User: A phenylalanine on a helix of NrdR, a transcriptional repressor from Brucella melitensis, sits among the side chains of a 64-residue, three-helix minibinder. I want to understand this site by mutating the binder.

The target sequence is MRCPYCQSEDTQVKDSRPAEDGAVIRRRRVCSVCGGRFTTFERVQLRDLMVVKKSGRRVPFDRDKLTRSIEVALRKRDVDSERVERAISGIVRQLESAGEAEVTSDEIGRLAMDALKGIDDIAYIRFASVYRNFSKAVDFHNVIDELTVSETGDNLET

The starting binder is QKEEEEERRIRRKKRKIIRELKKDEKGLGDILERYLDNPRDNEKDDKKLKEYNKKLYEEIFEKL

Predicted complex (target, then binder):
Amino acid sequence: MRCPYCQSEDTQVKDSRPAEDGAVIRRRRVCSVCGGRFTTFERVQLRDLMVVKKSGRRVPFDRDKLTRSIEVALRKRDVDSERVERAISGIVRQLESAGEAEVTSDEIGRLAMDALKGIDDIAYIRFASVYRNFSKAVDFHNVIDELTVSETGDNLET
Amino acid sequence: QKEEEEERRIRRKKRKIIRELKKDEKGLGDILERYLDNPRDNEKDDKKLKEYNKKLYEEIFEKL
Repeated sequence: MRCPYCQSEDTQVKDSRPAEDGAVIRRRRVCSVCGGRFTTFERVQLRDLMVVKKSGRRVPFDRDKLTRSIEVALRKRDVDSERVERAISGIVRQLESAGEAEVTSDEIGRLAMDALKGIDDIAYIRFASVYRNFSKAVDFHNVIDELTVSETGDNLET
Repeated sequence: QKEEEEERRIRRKKRKIIRELKKDEKGLGDILERYLDNPRDNEKDDKKLKEYNKKLYEEIFEKL
């Protein structure tokens, strides 16, 4: 493993422990050249899961691409990064439990939208506008209605 | 009546959400606020919403 500080390949694993209920191996590493310490995470990659785009093109599922899409929806939002990571892991687990070799980008979008509803209203609205292809103000207001009807007890400050 | 009070409460919550959205997406938020105040079709605003949605689609689904 290449050192992230000095780029030397002379690094050693000093400790390996299970994490995330055994789904991840956390490894603590030390660089022999600069003495830098860093942590790596090892997890199973689902090589057989393919995403079918709306164009019909098939691409491998990529957790980092899902992460970036959710981060676009969360732009300028102040949301805890661990909460976001747990949501992404939940989506991946749902895809794994379905047992299918292929998944549509629409199905991934549905799971992402459901997760964002539990995280941030603004990110949910942004994602829903794309997922449901909004074109009018009423479309957005219908989604906002969903949020206001299902949430009670909030005070109006302004 | 309870239905009128509930409608006012929902309207206040919607306005709170729209104010929060305006902080990040002012153009979108302004359109939604105007619609909340006077619900009617507006072809100029619809065109802007379609452009907003197309841009956001490219950022979100092109990466999935």

Advisor: That residue is the target's Phe140, part of a hydrophobic surface bordered by basic side chains. All structures and outcomes here are computed predictions, untested by experiment. The starting binder serves as the current lead.

User: Would swapping the current lead for the Leu21 to Lys variant improve our hit?

Advisor: No, a large setback is predicted. Leu21, in the first helix, rests against the target's Ile122. Lysine keeps that contact but brings positive charge near the target's Arg126, and binder residues Asp24 and Glu25 each lose a salt bridge. Repulsion is a plausible cause.

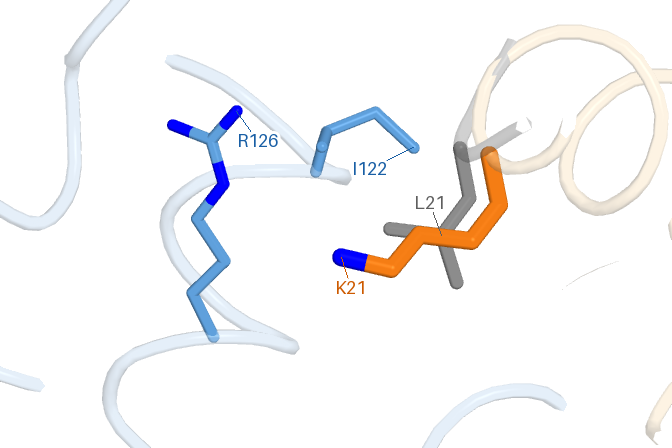
Leu21 to Lys beside the target's Ile122 and Arg126, with the old side chain gray, the new one orange and target residues blue. In every panel, a dashed line is a polar contact in that particular model; only those that persist from model to model count as bonds in the text.

User: How would Ile60 to Met change the interaction?

Advisor: It is predicted to strengthen it. Isoleucine, in the third helix, touches the target's Val72 and Phe127. Methionine keeps both, adds Ala73 and Val130, and trades a backbone hydrogen bond to Ser69 for packing. Its flexible chain probably fills this hydrophobic patch better. This variant becomes the current lead.

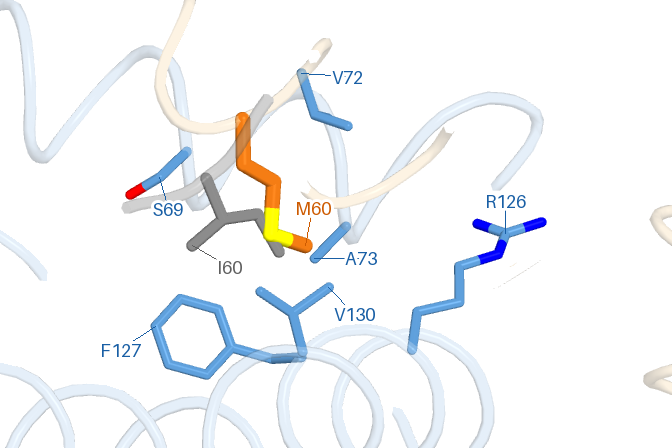
Ile60 to Met among the target's Ser69, Val72, Ala73, Phe127 and Val130.

User: Any binding penalty from Leu49 to Val?

Advisor: None predicted, and no bonus either. This third-helix position exchanges the target's Ala137 for Ser135 while still touching Lys136 and Phe140, so a smaller hydrophobic residue seems sufficient. Leu49 stays.

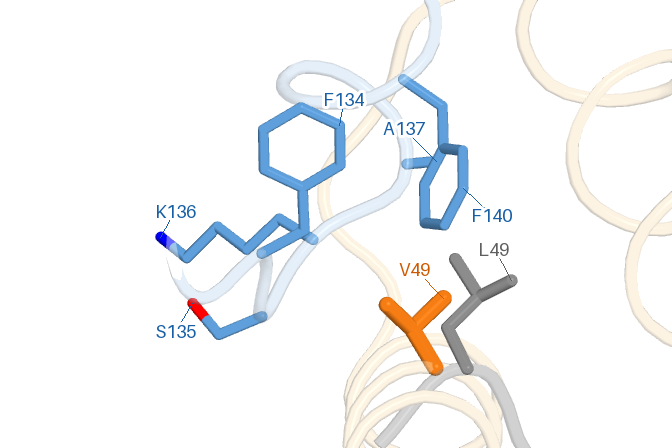
Leu49 to Val near the target's Ser135, Lys136, Ala137 and Phe140.

User: Does Asp24 to Ser reduce binding?

Advisor: No, predicted binding holds. Asp24 ends the first helix, contacting the target's Lys76 and forming salt bridges with Arg77 and Arg126. Serine only grazes Lys76 and Arg126, which suggests those bridges add little overall. The current lead stands.

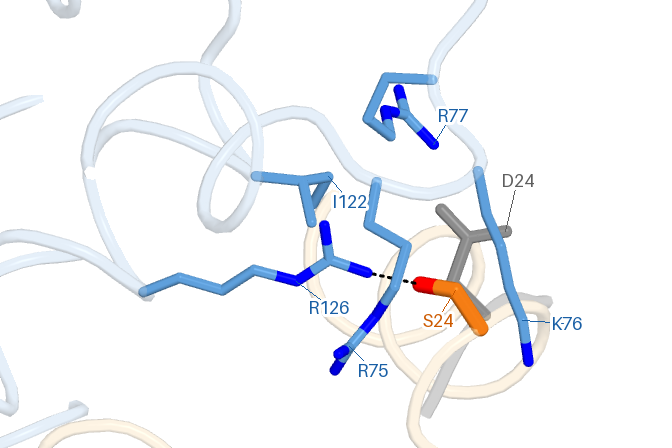
Asp24 to Ser beside the target's Lys76, Arg77 and Arg126.

User: How does the Leu64 to Arg variant compare with the current lead in affinity?

Advisor: It matches it closely in the model. The binder's last residue brushes the target's Lys65 as leucine and Arg68 as arginine, with little apparently at stake either way. Leu64 stays.

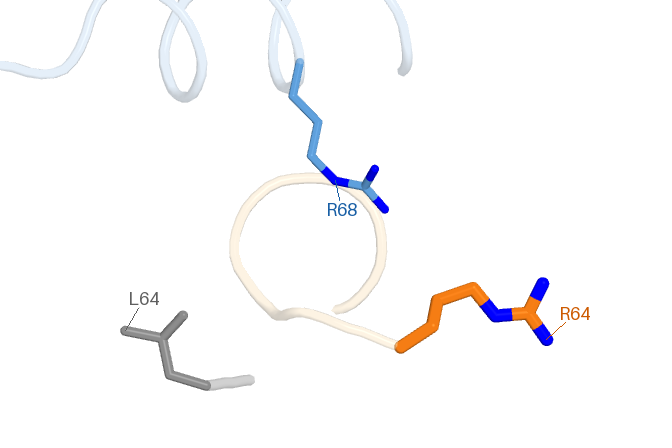
Leu64 to Arg near the target's Arg68, with the old binder overlaid on the new pose.

User: Would combining Glu25 to Asp, Leu28 to Glu and Leu36 to Val improve our hit?

Advisor: No, the prediction is a setback. The shorter Asp25, in a loop, loses the salt bridge to the target's Arg126. In the second helix, Glu28 puts a charge against the target's Phe140, while Val36 still touches His141. The lost bridge or the misplaced charge could be responsible, but their effects cannot be separated. None is kept.

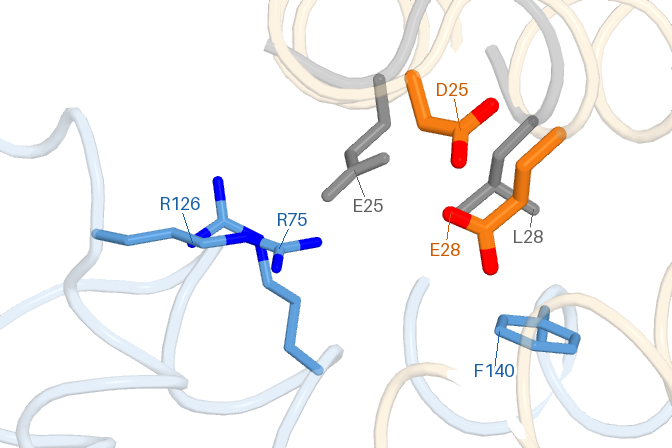
Leu28 to Glu and Glu25 to Asp with the target's Arg75, Arg126 and Phe140.

User: How would Leu32 to Arg, Leu36 to Thr and Leu49 to Tyr together change the interaction?

Advisor: They are expected to weaken it greatly. Leu32, in the second helix, nestles against the target's Ala137, Phe140 and His141; arginine keeps only a backbone hydrogen bond to His141. Thr36 loses the target's His141, and Tyr49 retains Ala137 and Phe140 but not Lys136. Lost hydrophobic packing is the likely cause, though no single mutation can be blamed. The leucines stay.

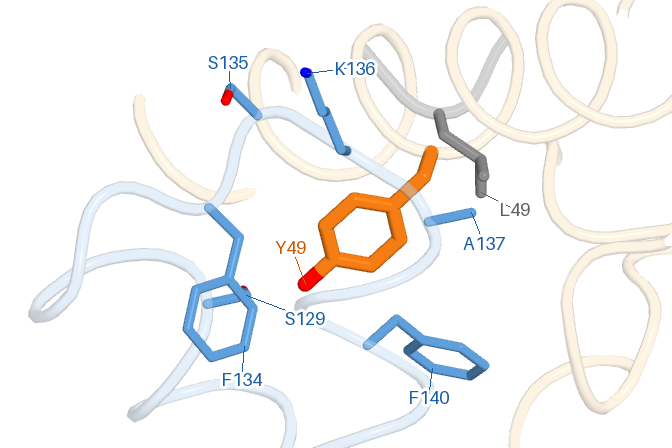
Leu49 to Tyr near the target's Lys136, Ala137 and Phe140.

User: Any binding penalty from Asp24 to Gln?

Advisor: The model shows neither penalty nor bonus. Glutamine gives up the salt bridges to the target's Arg77 and Arg126 and only skims that basic patch. As with serine, the charge appears dispensable. Asp24 remains.

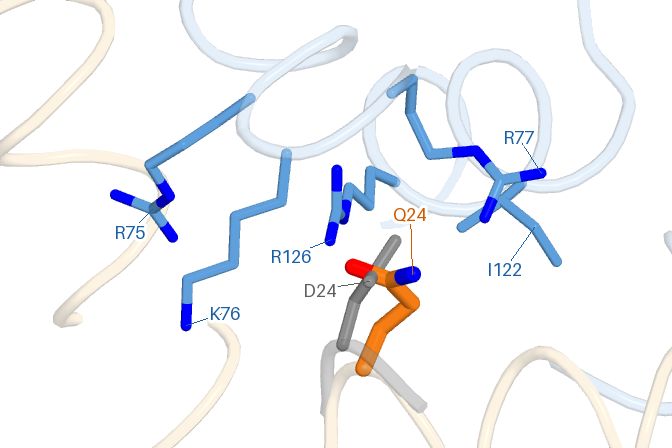
Asp24 to Gln beside the target's Arg75, Lys76, Arg77, Ile122 and Arg126.

User: Does combining Ile10 to Arg, Glu51 to Lys and Asn53 to Val reduce binding?

Advisor: No, it increases predicted binding. Arg10, in the first helix, lies against the target's Thr148, which isoleucine hardly reached. In the third helix, position 51 makes no lasting contact either way. Asn53 hydrogen-bonded to the target's Ser129, Asn133 and nearby backbone, whereas valine packs against Ser129 and Phe134. Nonpolar packing may suit that spot, but the credit belongs to the set. All three join Met60 in the current lead.

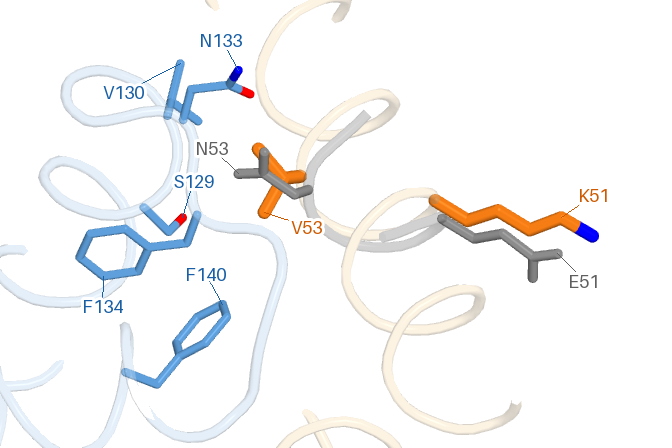
Asn53 to Val and Glu51 to Lys, with the target's Ser129, Asn133 and Phe134.

User: How does a variant with Leu21 to Arg, Asp41 to Glu and Glu59 to Lys compare in affinity?

Advisor: It falls far short of the current lead in the prediction, with no reliable bound arrangement from which to read contacts. Previously, Leu21 touched the target's Ile122, Glu59 in the third helix paired with the target's Arg75, and Asp41 in a loop had no stable partner. Adding positive charges near target arginines plausibly causes repulsion, echoing Lys21. The set is dropped.

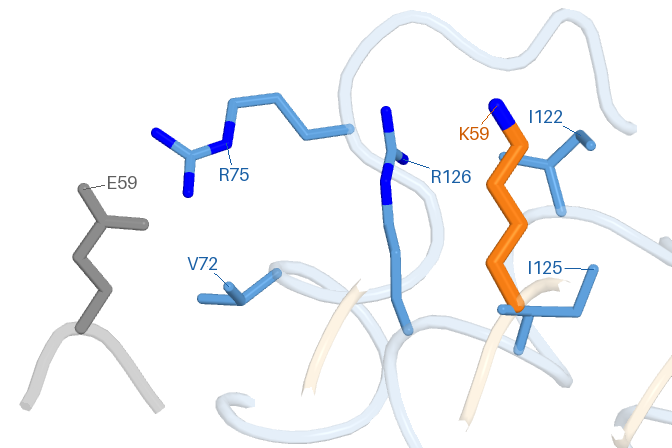
Glu59 to Lys near the target's Val72, Arg75 and Arg126, with the variant overlaid on the earlier pose.

User: Would switching to the Lys14 to Leu variant improve our hit?

Advisor: No, it is a predicted setback. Lys14, in the first helix, hydrogen-bonds to the target's His141, pairs with Asp145 and touches Ile144. Leucine keeps only Ile144, and the binder's Ile17 loses the target's Leu147. A branched hydrophobic chain may fit poorly here, though lost contacts alone do not establish the cause. Lys14 stays.

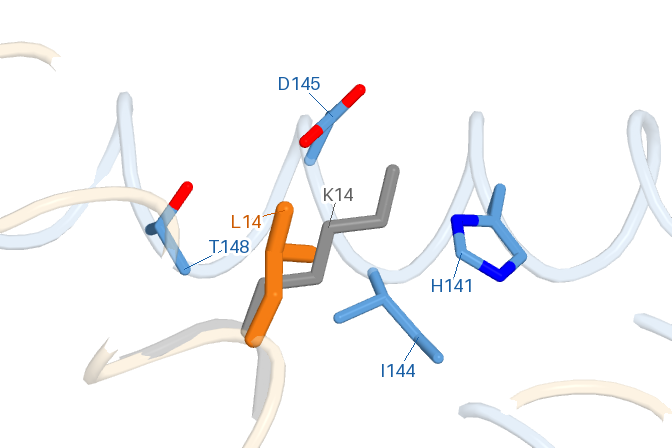
Lys14 to Leu beside the target's His141, Ile144 and Asp145.

User: How would Glu6 to Pro, Ile31 to Arg and Tyr57 to Lys change the interaction?

Advisor: They likely wouldn't change it, according to the model. Position 6, in the first helix, is off the interface, and Ile31, in the second, loses only a faint contact with the target's Ala137. In the third, Lys57 touches the target's Val130 as tyrosine did, perhaps through its hydrocarbon stem. None is adopted.

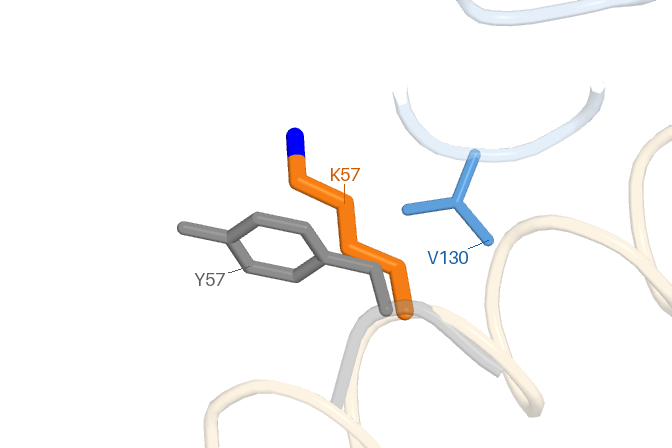
Tyr57 to Lys against the target's Val130.

User: Any binding penalty from Tyr52 to Leu?

Advisor: None is expected, nor any gain. This third-helix residue loses contact with the target's Phe140, but the binder's Leu28, Leu32 and Leu49 still cover that ring, which may be enough. Tyr52 stays.

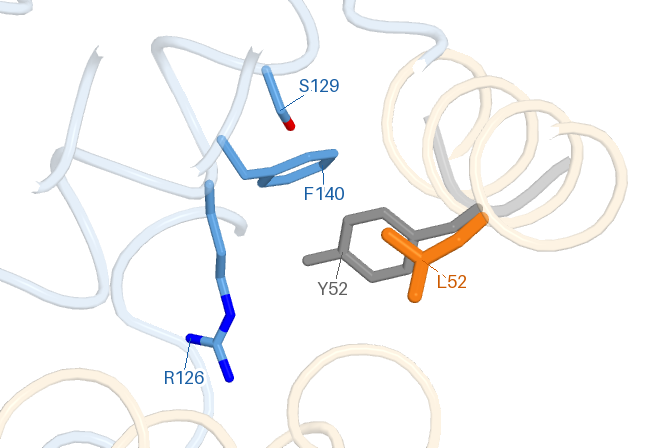
Tyr52 to Leu near the target's Phe140.

User: Does Asp46 to Ser reduce binding?

Advisor: No, computed binding holds. Asp46, in the third helix, leans on the target's Lys136, while serine only brushes it and Ser135. That contact seems minor, and the current lead is unchanged.

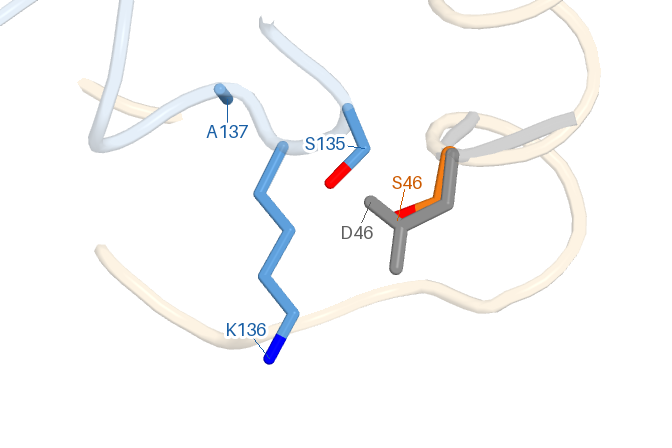
Asp46 to Ser beside the target's Ser135 and Lys136.

User: How does a variant with Glu20 to Met, Asp24 to Ser and Leu36 to Gln compare in affinity?

Advisor: Its predicted affinity is close to the current lead's. Met20, in the first helix, keeps the target's Ile122 but loses the bridge to Arg77, and Ser24 gives up its bridges too. Gln36 still meets the target's His141. Preserved packing may matter more here than charge pairing. The set is not carried forward.

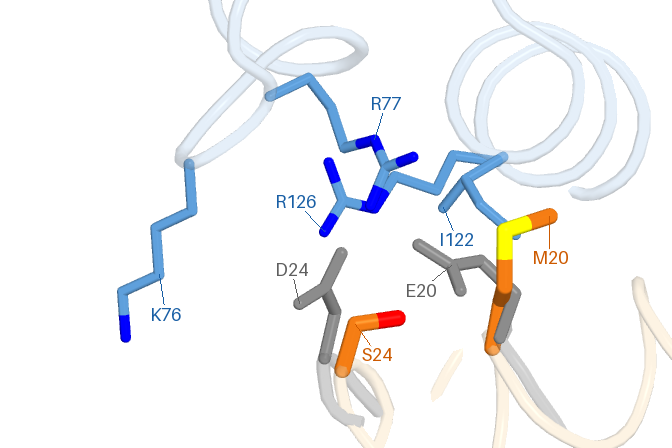
Asp24 to Ser and Glu20 to Met near the target's Arg77, Ile122 and Arg126.

User: Would moving to the Lys63 to Leu variant improve our hit?

Advisor: No, it is modelled as a lateral change. Lysine in the binder's tail has no lasting contact, while leucine reaches the target's Leu66, Ser69, Ile108 and Phe127. However, the binder's Phe61 loses the target's Ser69 and Val130, so gains and losses may cancel. Lys63 stays.

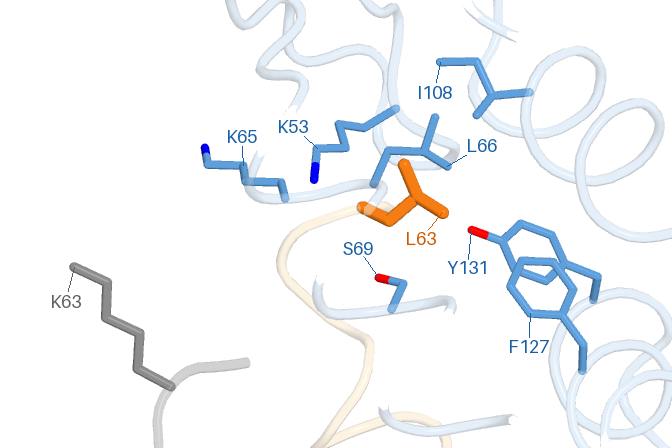
Lys63 to Leu among the target's Leu66, Ser69, Ile108 and Phe127, with the old binder overlaid on the new pose.

User: How would Lys14 to Ala change the interaction?

Advisor: The prediction is essentially no change. Alanine loses the bonds to the target's His141 and Asp145 and only grazes Ile144 and Thr148, while the binder's Ile18 gains contact with Ile144. Those bonds therefore look dispensable, and leucine's penalty more likely reflects its shape or bulk. Lys14 is retained.

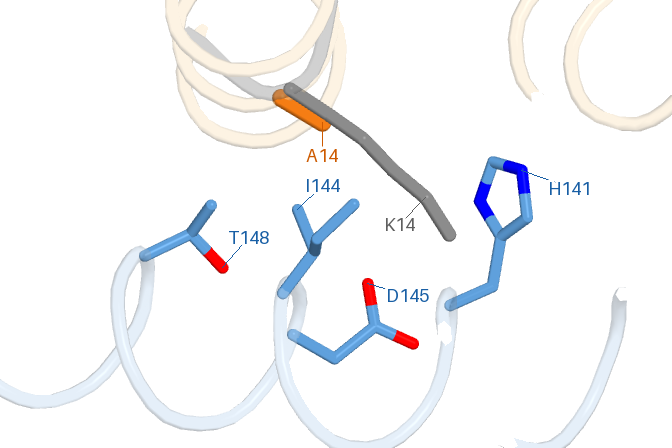
Lys14 to Ala near the target's His141, Ile144, Asp145 and Thr148.

User: Which design comes out best, and what does this target want?

Advisor: The best carries Ile10 to Arg, Glu51 to Lys, Asn53 to Val and Ile60 to Met. It is predicted to bind far better than the start, with a confidently modelled interface.

Its sequence is QKEEEEERRRRRKKRKIIRELKKDEKGLGDILERYLDNPRDNEKDDKKLKKYVKKLYEEMFEKL

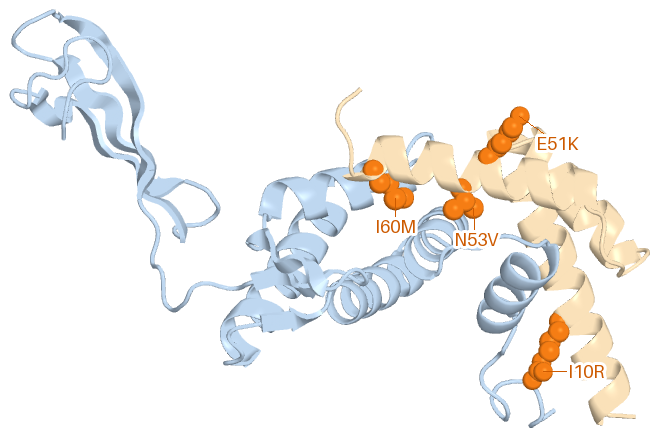
The final complex, with the target pale blue, the binder pale orange and side chains that differ from the start as orange spheres.

The predictions favor hydrophobic packing: binder Met60 against the target's Val72, Phe127 and Val130, Leu21 against Ile122, and Leu28, Leu32 and a leucine or valine at 49 around Phe140. They also favor Val53 against the target's Phe134, together with Arg10 and Lys51.

The salt bridges from binder positions 14, 20 and 24 appear optional, and extra contacts at 63 bring no predicted gain. In the binder, the predictions argue against positive charge at 21 and leucine at 14. Less certainly, since these changes came in combinations, they discourage charge at 28 or 32, shortening Glu25, and reversing the charge of Glu59 opposite the target's Arg75.